The target is a DUF1659 domain-containing protein from Mesobacillus maritimus. Its binding site combines a largely hydrophobic helical surface with neighboring strand and loop residues, several of them polar or positively charged.

Target sequence: MAQQHIKNTRLTLVYETGLNEKGEPIFKGKSYSTIKMSATADQLHQAAVALSGLCVNPLSSIERTDNYDVM

Starting antibody Fv: VH: EVQLVQSGGDLVQPGGSLRLSCAVSGFTFDFGPQTWVRQAPGRGLEWVSLIIGDIFDTYADSVKGRFTISRDNSKNTLYLQMNSLRVEDTAVYYCARSVGDIPGGTRTVYWGQGTLVTVSS VL: DIQMTQSPSALSASVGDRVTITCQASQDTHLHVNWYQQKPGKAPKLLIYDNSILQTGVPSRFSGGGSGTDFTFTISSLQPEDIATYYCHQFYDFIQTFGQGTKVELK

Predicted starting complex, target first:
Amino acid sequence: MAQQHIKNTRLTLVYETGLNEKGEPIFKGKSYSTIKMSATADQLHQAAVALSGLCVNPLSSIERTDNYDVM
Amino acid sequence: EVQLVQSGGDLVQPGGSLRLSCAVSGFTFDFGPQTWVRQAPGRGLEWVSLIIGDIFDTYADSVKGRFTISRDNSKNTLYLQMNSLRVEDTAVYYCARSVGDIPGGTRTVYWGQGTLVTVSS
Amino acid sequence: DIQMTQSPSALSASVGDRVTITCQASQDTHLHVNWYQQKPGKAPKLLIYDNSILQTGVPSRFSGGGSGTDFTFTISSLQPEDIATYYCHQFYDFIQTFGQGTKVELK
Repeated sequence: MAQQHIKNTRLTLVYETGLNEKGEPIFKGKSYSTIKMSATADQLHQAAVALSGLCVNPLSSIERTDNYDVM
Repeated sequence: EVQLVQSGGDLVQPGGSLRLSCAVSGFTFDFGPQTWVRQAPGRGLEWVSLIIGDIFDTYADSVKGRFTISRDNSKNTLYLQMNSLRVEDTAVYYCARSVGDIPGGTRTVYWGQGTLVTVSS
Repeated sequence: DIQMTQSPSALSASVGDRVTITCQASQDTHLHVNWYQQKPGKAPKLLIYDNSILQTGVPSRFSGGGSGTDFTFTISSLQPEDIATYYCHQFYDFIQTFGQGTKVELK
């Protein structure tokens, strides 16, 4: 039976950094590779909110990316 | 009033172990960046380790594999477990944390008072 | 790792002098540079964060600037209480680094 094994986890914080010529938001991401693979959504959210208080730009979204080996 | 109170510094022999503590008072323990920085006698500041909430920790190359940063939310305390100590680990160790109110707002960095670790035969 | 090369390592100046300290990063820090002051036997004190923003309560004679890899820290008119060692610090990358420090002494 094939199985998947988590290989790594990345956290991306997406910030709103301004407006384009049409008045639409411009977004930029900052990624942190090497996040603990056991991190829960609550832990990620709590850390991301704390980190967002240290940025000049407002946080728009928090993204988790998991990569797996399928074996 | 916010204070970071450090303890656990000592004289140890090479190869020994020691755990440093940094307790927060006057402030609710949060999930932002917490840091250990050290300063060898007569030398400059050297970053040692960082922990961010319960999701991420990292280390300077000079201590990787030997030191472990951790935190205990119930005690509002940050720890540095130091194993396989070497003479070059002799330093005053500081804990620090960065706190921001809101995006674009005021930033504050709190520091502990420092604790001396001496590694000597 | 981003290396921070700070100069000079020491300087002497008189009260009222303009003091300038420079820091060069090995890579773009995206303006995530802080400046710290440290007096003997005391923990470092944050003066300037994010390249150019003064921490609350820091006198306006202190300033920071620069971009890319080249950053400057200036005391516009040195006061006796400014005698200390100053460090640049980058925190853009996960691995933080300090410059080697600049000892400012009264002439």

Numbering is sequential along each chain and follows no antibody scheme. Every structure and outcome here reflects a computed view of the interface, and none comes from a laboratory measurement.

In the starting design, heavy CDR-H2 covers target I35, K36 and A39 and the helix from Q43 to L51. Heavy CDR-H1 and CDR-H3 converge on target L54, while light CDR-L3 meets the target strand at K30 and Y32. Each step is built on and compared with the parent sequence, the best design up to that point.

## Step 1: light F91L

Light F91L shrinks a CDR-L3 residue that has no stable contact with the target. Predicted affinity increases, and the replacement enters the parent sequence. Leucine makes no stable contact either, so the benefit may be indirect, perhaps through packing within the antibody.

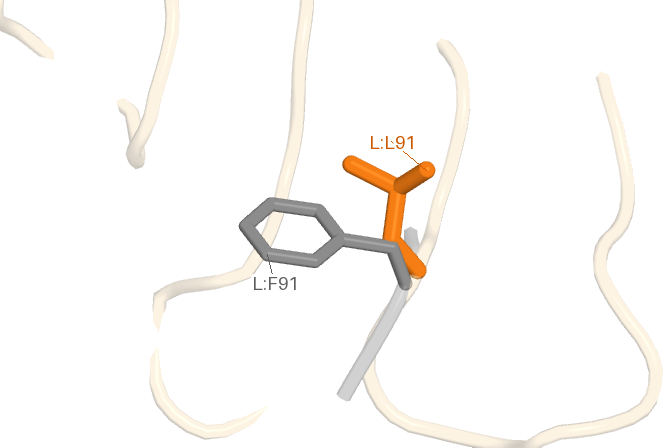
Light F91L, with no target residue near enough to draw; close-ups show the old side chain in gray, the new one in orange and target residues in blue. Here and below, any dashes link polar atoms that lie close in one sampled model; the text counts only contacts that most of the models share.

## Step 2: heavy I55V/G105R

Heavy I55V/G105R alters two loops. Heavy I55 nestles among target I35, A39, Q43, L44 and A47 and forms a backbone hydrogen bond with target K36, while heavy G105 has no lasting contact. A large predicted loss follows, and the pair is dropped. The variant cannot be placed reliably on the target, and this step does not separate the two replacements.

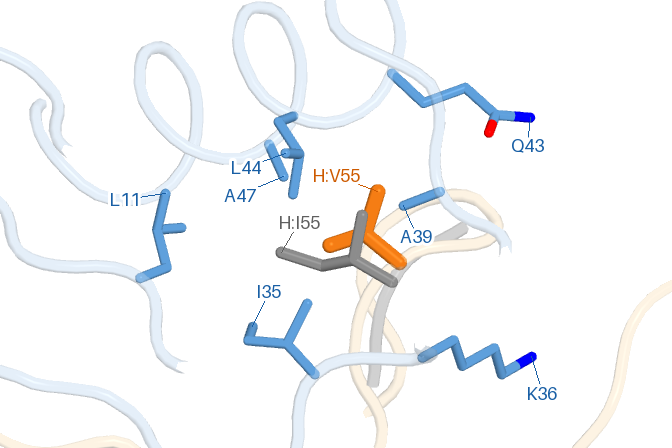
Heavy I55V among target L11, I35, K36, A39, Q43, L44 and A47.

## Step 3: heavy T106A

Heavy T106A trims a CDR-H3 threonine that does not consistently touch the target. Predicted affinity decreases sharply, so threonine stays. No dependable binding arrangement emerges. Contacts do not explain the result, though threonine may help hold the loop's shape.

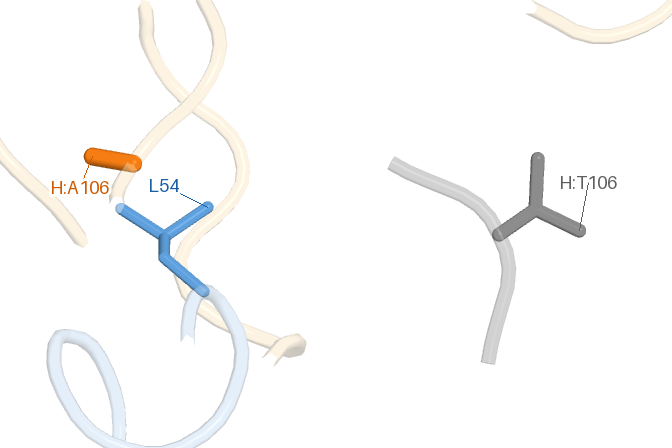
Heavy T106A near target L54, with the variant laid onto the earlier design's pose.

## Step 4: heavy F31M/I55M

Heavy F31M/I55M puts methionine in place of both the ring resting on target Q46 and the isoleucine lying between target I35 and the helix. The result is a large predicted loss, and neither is kept. The modelled complex is uncertain. Flexible methionine may fit less snugly than a ring or branched side chain, but either position could be responsible.

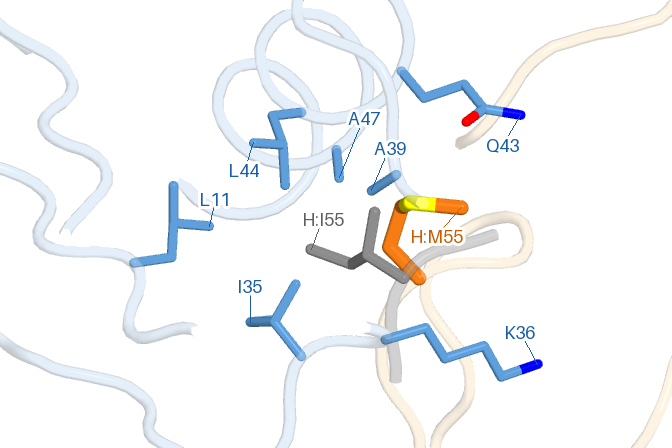
Heavy I55M with nearby target residues, including I35, A39, L44 and A47.

## Step 5: heavy D57L

Heavy D57L removes the CDR-H2 carboxylate that forms a salt bridge with target K36. Predicted affinity decreases greatly, and the parent sequence stands. The antibody has no well-defined placement. Leucine cannot pair with the lysine's charge, which probably accounts for the loss.

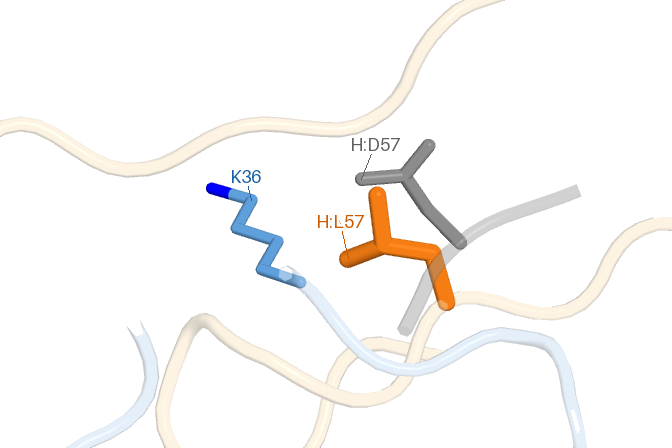
Heavy D57L beside target K36.

## Step 6: heavy D54Q/R107Y

Heavy D54Q/R107Y makes two charged residues neutral. The aspartate lies against target Q43, and the arginine leans on target L54 while hydrogen bonding to its backbone. The pair brings a predicted gain, and both are carried forward. Glutamine still touches target Q43, and tyrosine rests on target L54 without the hydrogen bond. An aromatic ring may suit that leucine, or an amide may suit the helix surface, but neither effect is isolated.

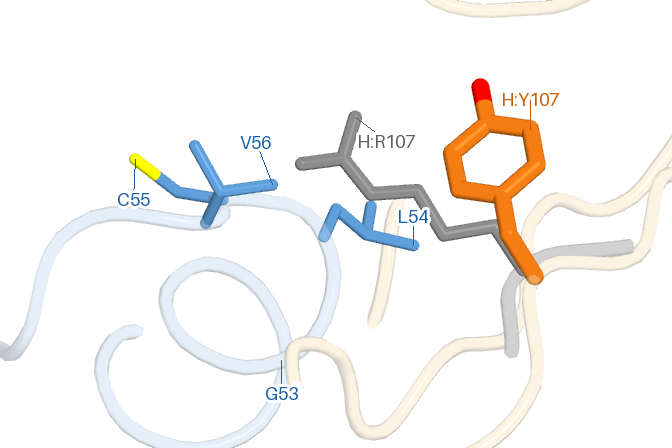
Heavy R107Y with target G53, L54, C55 and V56.

## Step 7: heavy G53N

Heavy G53N adds a side chain at a CDR-H2 position with no persistent target contact. Predicted affinity decreases, and glycine is retained. Asparagine hydrogen bonds to target Q46 and the backbone of target Q43, but neighboring heavy Q54 loses its contact with Q43. The new bonds may not repay the cost of crowding the loop.

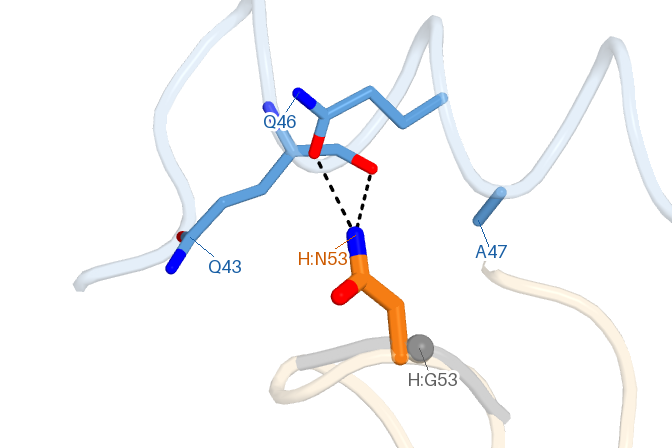
Heavy G53N with target Q43, Q46 and A47.

## Step 8: heavy G100P/light Y92H

Heavy G100P/light Y92H changes a glycine that grazes target G53 and L54, and a tyrosine whose backbone hydrogen bonds to target K30. The predicted loss is large, and both are discarded. No trustworthy complex is available to inspect. Proline may restrict the CDR-H3 backbone, although histidine could also contribute.

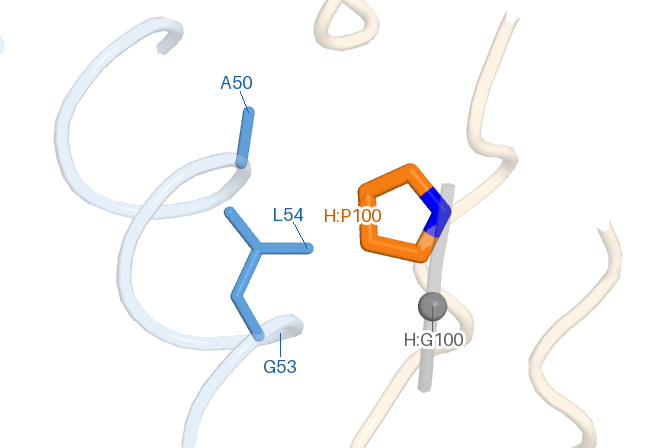
Heavy G100P with target A50, G53 and L54.

## Step 9: heavy G100R

Heavy G100R places a long, charged side chain where glycine only brushes target G53 and L54. Predicted affinity decreases steeply, leaving the parent sequence unchanged. The binding geometry is unresolved. Together with the proline variant, this suggests a need for glycine's small size or backbone freedom.

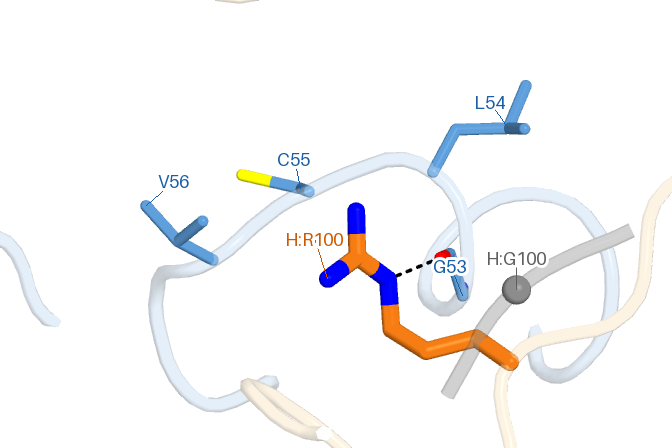
Heavy G100R with target G53, L54, C55 and V56.

## Step 10: heavy I55V

Heavy I55V, now alone, takes one carbon from the side chain contacting target I35, A39, Q43, L44 and A47. A predicted loss results, so isoleucine remains. Valine keeps the backbone bond to target K36 and most of the packing but no longer reaches target A47. It probably underfills this hydrophobic patch.

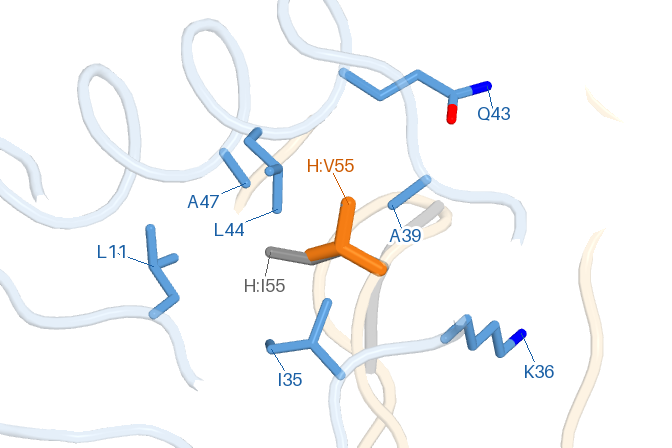
Heavy I55V with surrounding target residues, including I35, K36, L44 and A47.

## Step 11: heavy F31Y/I55T

Heavy F31Y/I55T introduces hydroxyl groups at the contact with target Q46 and at the patch around target I35 and L44. Predicted affinity decreases by a wide margin, and the pair is set aside. The antibody shifts, with tyrosine only skimming target A50 and threonine scarcely reaching target Q43. Heavy I52 trades target Y32 for A47, heavy P33 leaves target L51, and heavy Q54 leaves target Q43. A smaller, polar residue plausibly suits the patch poorly, though tyrosine's share is unknown.

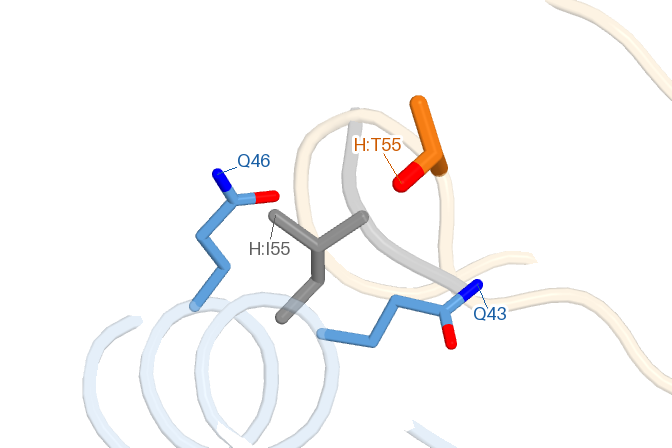
Heavy I55T with target Q43 and Q46, with the old binder laid onto the new pose.

## Step 12: heavy F31W/light Y92L

Heavy F31W/light Y92L enlarges the ring on target Q46 and replaces the tyrosine whose backbone bonds to target K30. Predicted affinity is essentially unchanged, and the parent sequence is kept. Tryptophan still meets target Q46, while leucine exchanges the hydrogen bond for packing against target L54 and C55. Light D50 gains contact with target V56, and light D93 forms a salt bridge with target K30. These changes may offset one another.

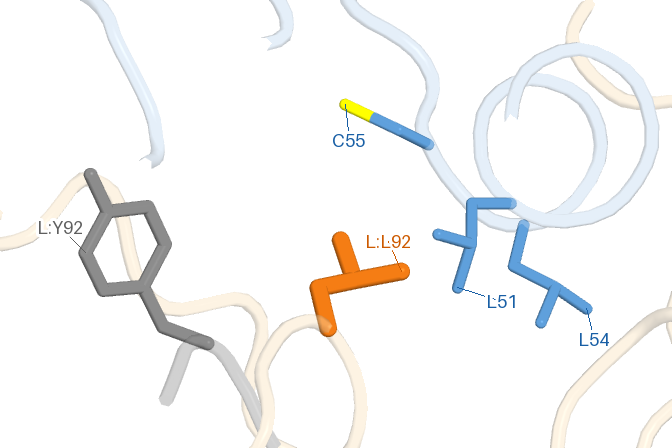
Light Y92L with target L51, L54 and C55, with the old binder laid onto the new pose.

## Step 13: heavy D57Y

Heavy D57Y substitutes an aromatic ring for the salt-bridge partner of target K36. It produces a large predicted loss and is not adopted. The modelled complex is unreliable. The similar results for leucine and tyrosine point to a need for aspartate's charge, and perhaps its compactness.

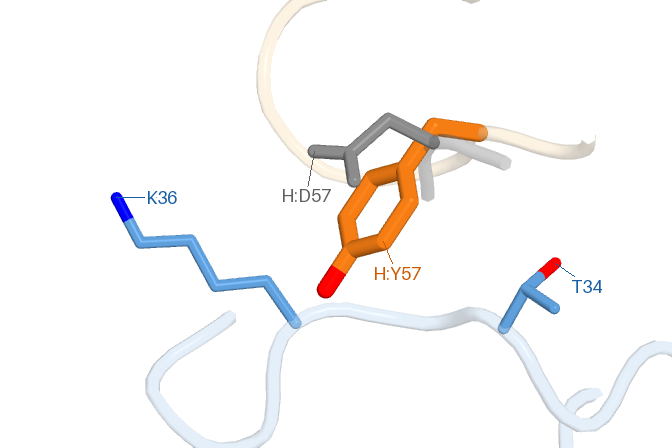
Heavy D57Y beside target T34 and K36.

## Step 14: light Y92F

Light Y92F removes the hydroxyl from a residue that bonds to target K30 through its backbone. Predicted affinity decreases, so tyrosine stays. The backbone bond survives, and heavy F56 gains contact with target Y32. The contacts therefore leave this loss unexplained.

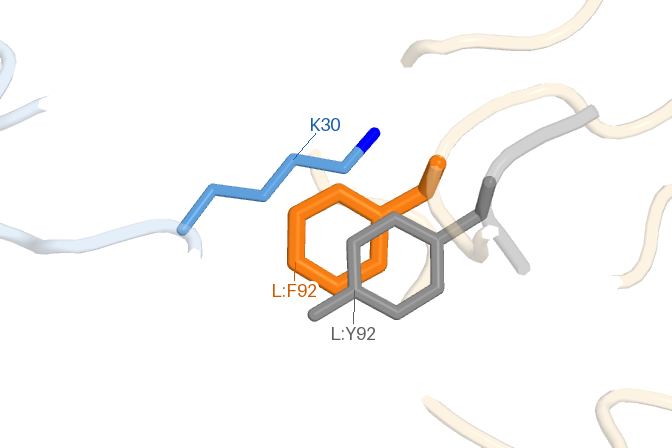
Light Y92F beside target K30.

## Step 15: light F94N

Light F94N swaps the ring lying against target S31 and Y32 for a small amide. Predicted affinity increases, and asparagine joins the parent sequence. It still touches target Y32 and adds hydrogen bonds to target K30 and the backbone of target S31. Heavy F56 also gains packing against target Y32 and S33. The amide likely satisfies polar groups on the strand that a phenyl ring cannot.

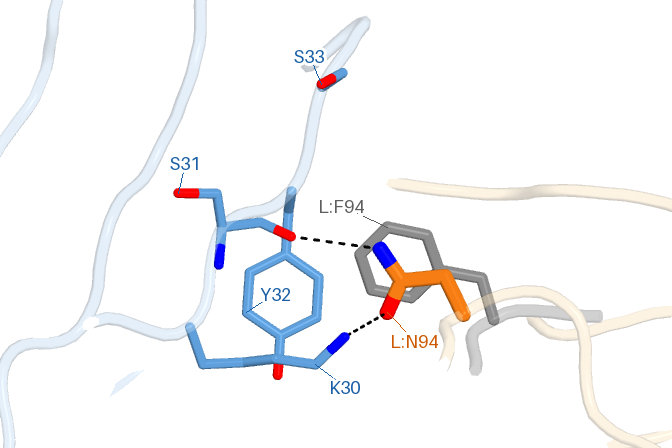
Light F94N with target K30, S31, Y32 and S33.

## Step 16: heavy I55V/G105R

Heavy I55V/G105R returns on the updated parent sequence, where isoleucine spans the patch from target I35 to A47 and glycine has no stable contact. Predicted affinity decreases strongly, and the pair is rejected. Valine again misses target A47, and arginine finds no steady partner. Heavy Q54 and S98 lose their contacts with target Q43 and L54, respectively, and heavy D101 loses its backbone bond to target G53. The loss exceeds that of valine alone, suggesting that arginine disturbs CDR-H3, although the parent sequences differ.

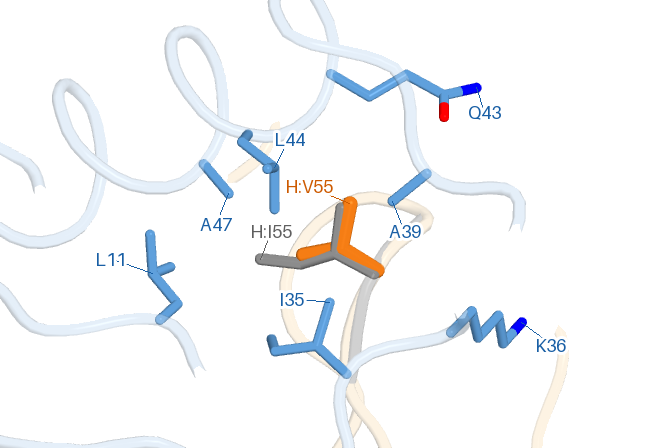
Heavy I55V shown with target L11, I35, K36, A39, Q43, L44 and A47.

## The resulting design and its interface

The best design carries heavy D54Q/R107Y and light F91L/F94N. It shows a large predicted gain over the start, and its interface is modelled with confidence.

Final sequence: VH: EVQLVQSGGDLVQPGGSLRLSCAVSGFTFDFGPQTWVRQAPGRGLEWVSLIIGQIFDTYADSVKGRFTISRDNSKNTLYLQMNSLRVEDTAVYYCARSVGDIPGGTYTVYWGQGTLVTVSS VL: DIQMTQSPSALSASVGDRVTITCQASQDTHLHVNWYQQKPGKAPKLLIYDNSILQTGVPSRFSGGGSGTDFTFTISSLQPEDIATYYCHQLYDNIQTFGQGTKVELK

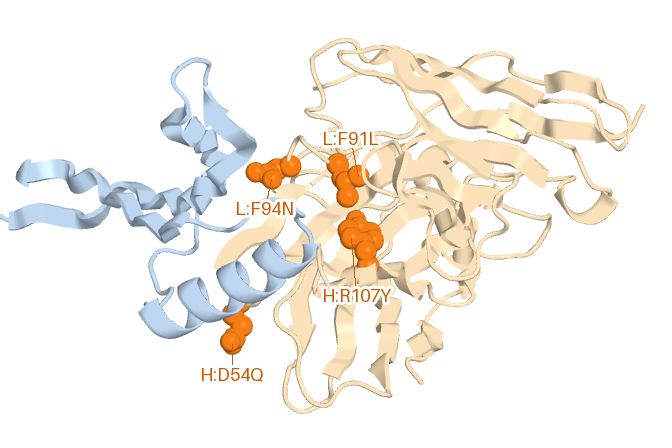
The whole final complex, with the target in pale blue, the binder in pale orange and side chains that differ from the start as orange spheres.

The predictions favor a CDR-H2 that combines close hydrophobic fit with charge pairing. Isoleucine at heavy 55 fills the patch formed by target I35, A39, L44 and A47, and aspartate at heavy 57 pairs with target K36. Nonpolar heavy P33, I52 and F56 extend the packing over target Y32, I35, L51 and L54, and an aromatic residue at heavy 31 covers target Q46.

Around target G53 to V56, the favored design uses backbone hydrogen bonds from heavy D101 and I102 and packing from heavy S98, I102, P103 and Y107. Neutral heavy Q54 and Y107 are supported only as a pair. On the light chain, the predictions prefer a small hydrogen-bonding amide at 94, facing target K30 and S31, along with tyrosine over phenylalanine at 92 and leucine over phenylalanine at 91.

They disfavor shortening heavy I55, putting a bulky neutral residue at heavy 57, and adding the side chains tried at heavy G53 and G100. Heavy T106, and probably heavy G105, are also best preserved, even though neither makes steady contact with the target.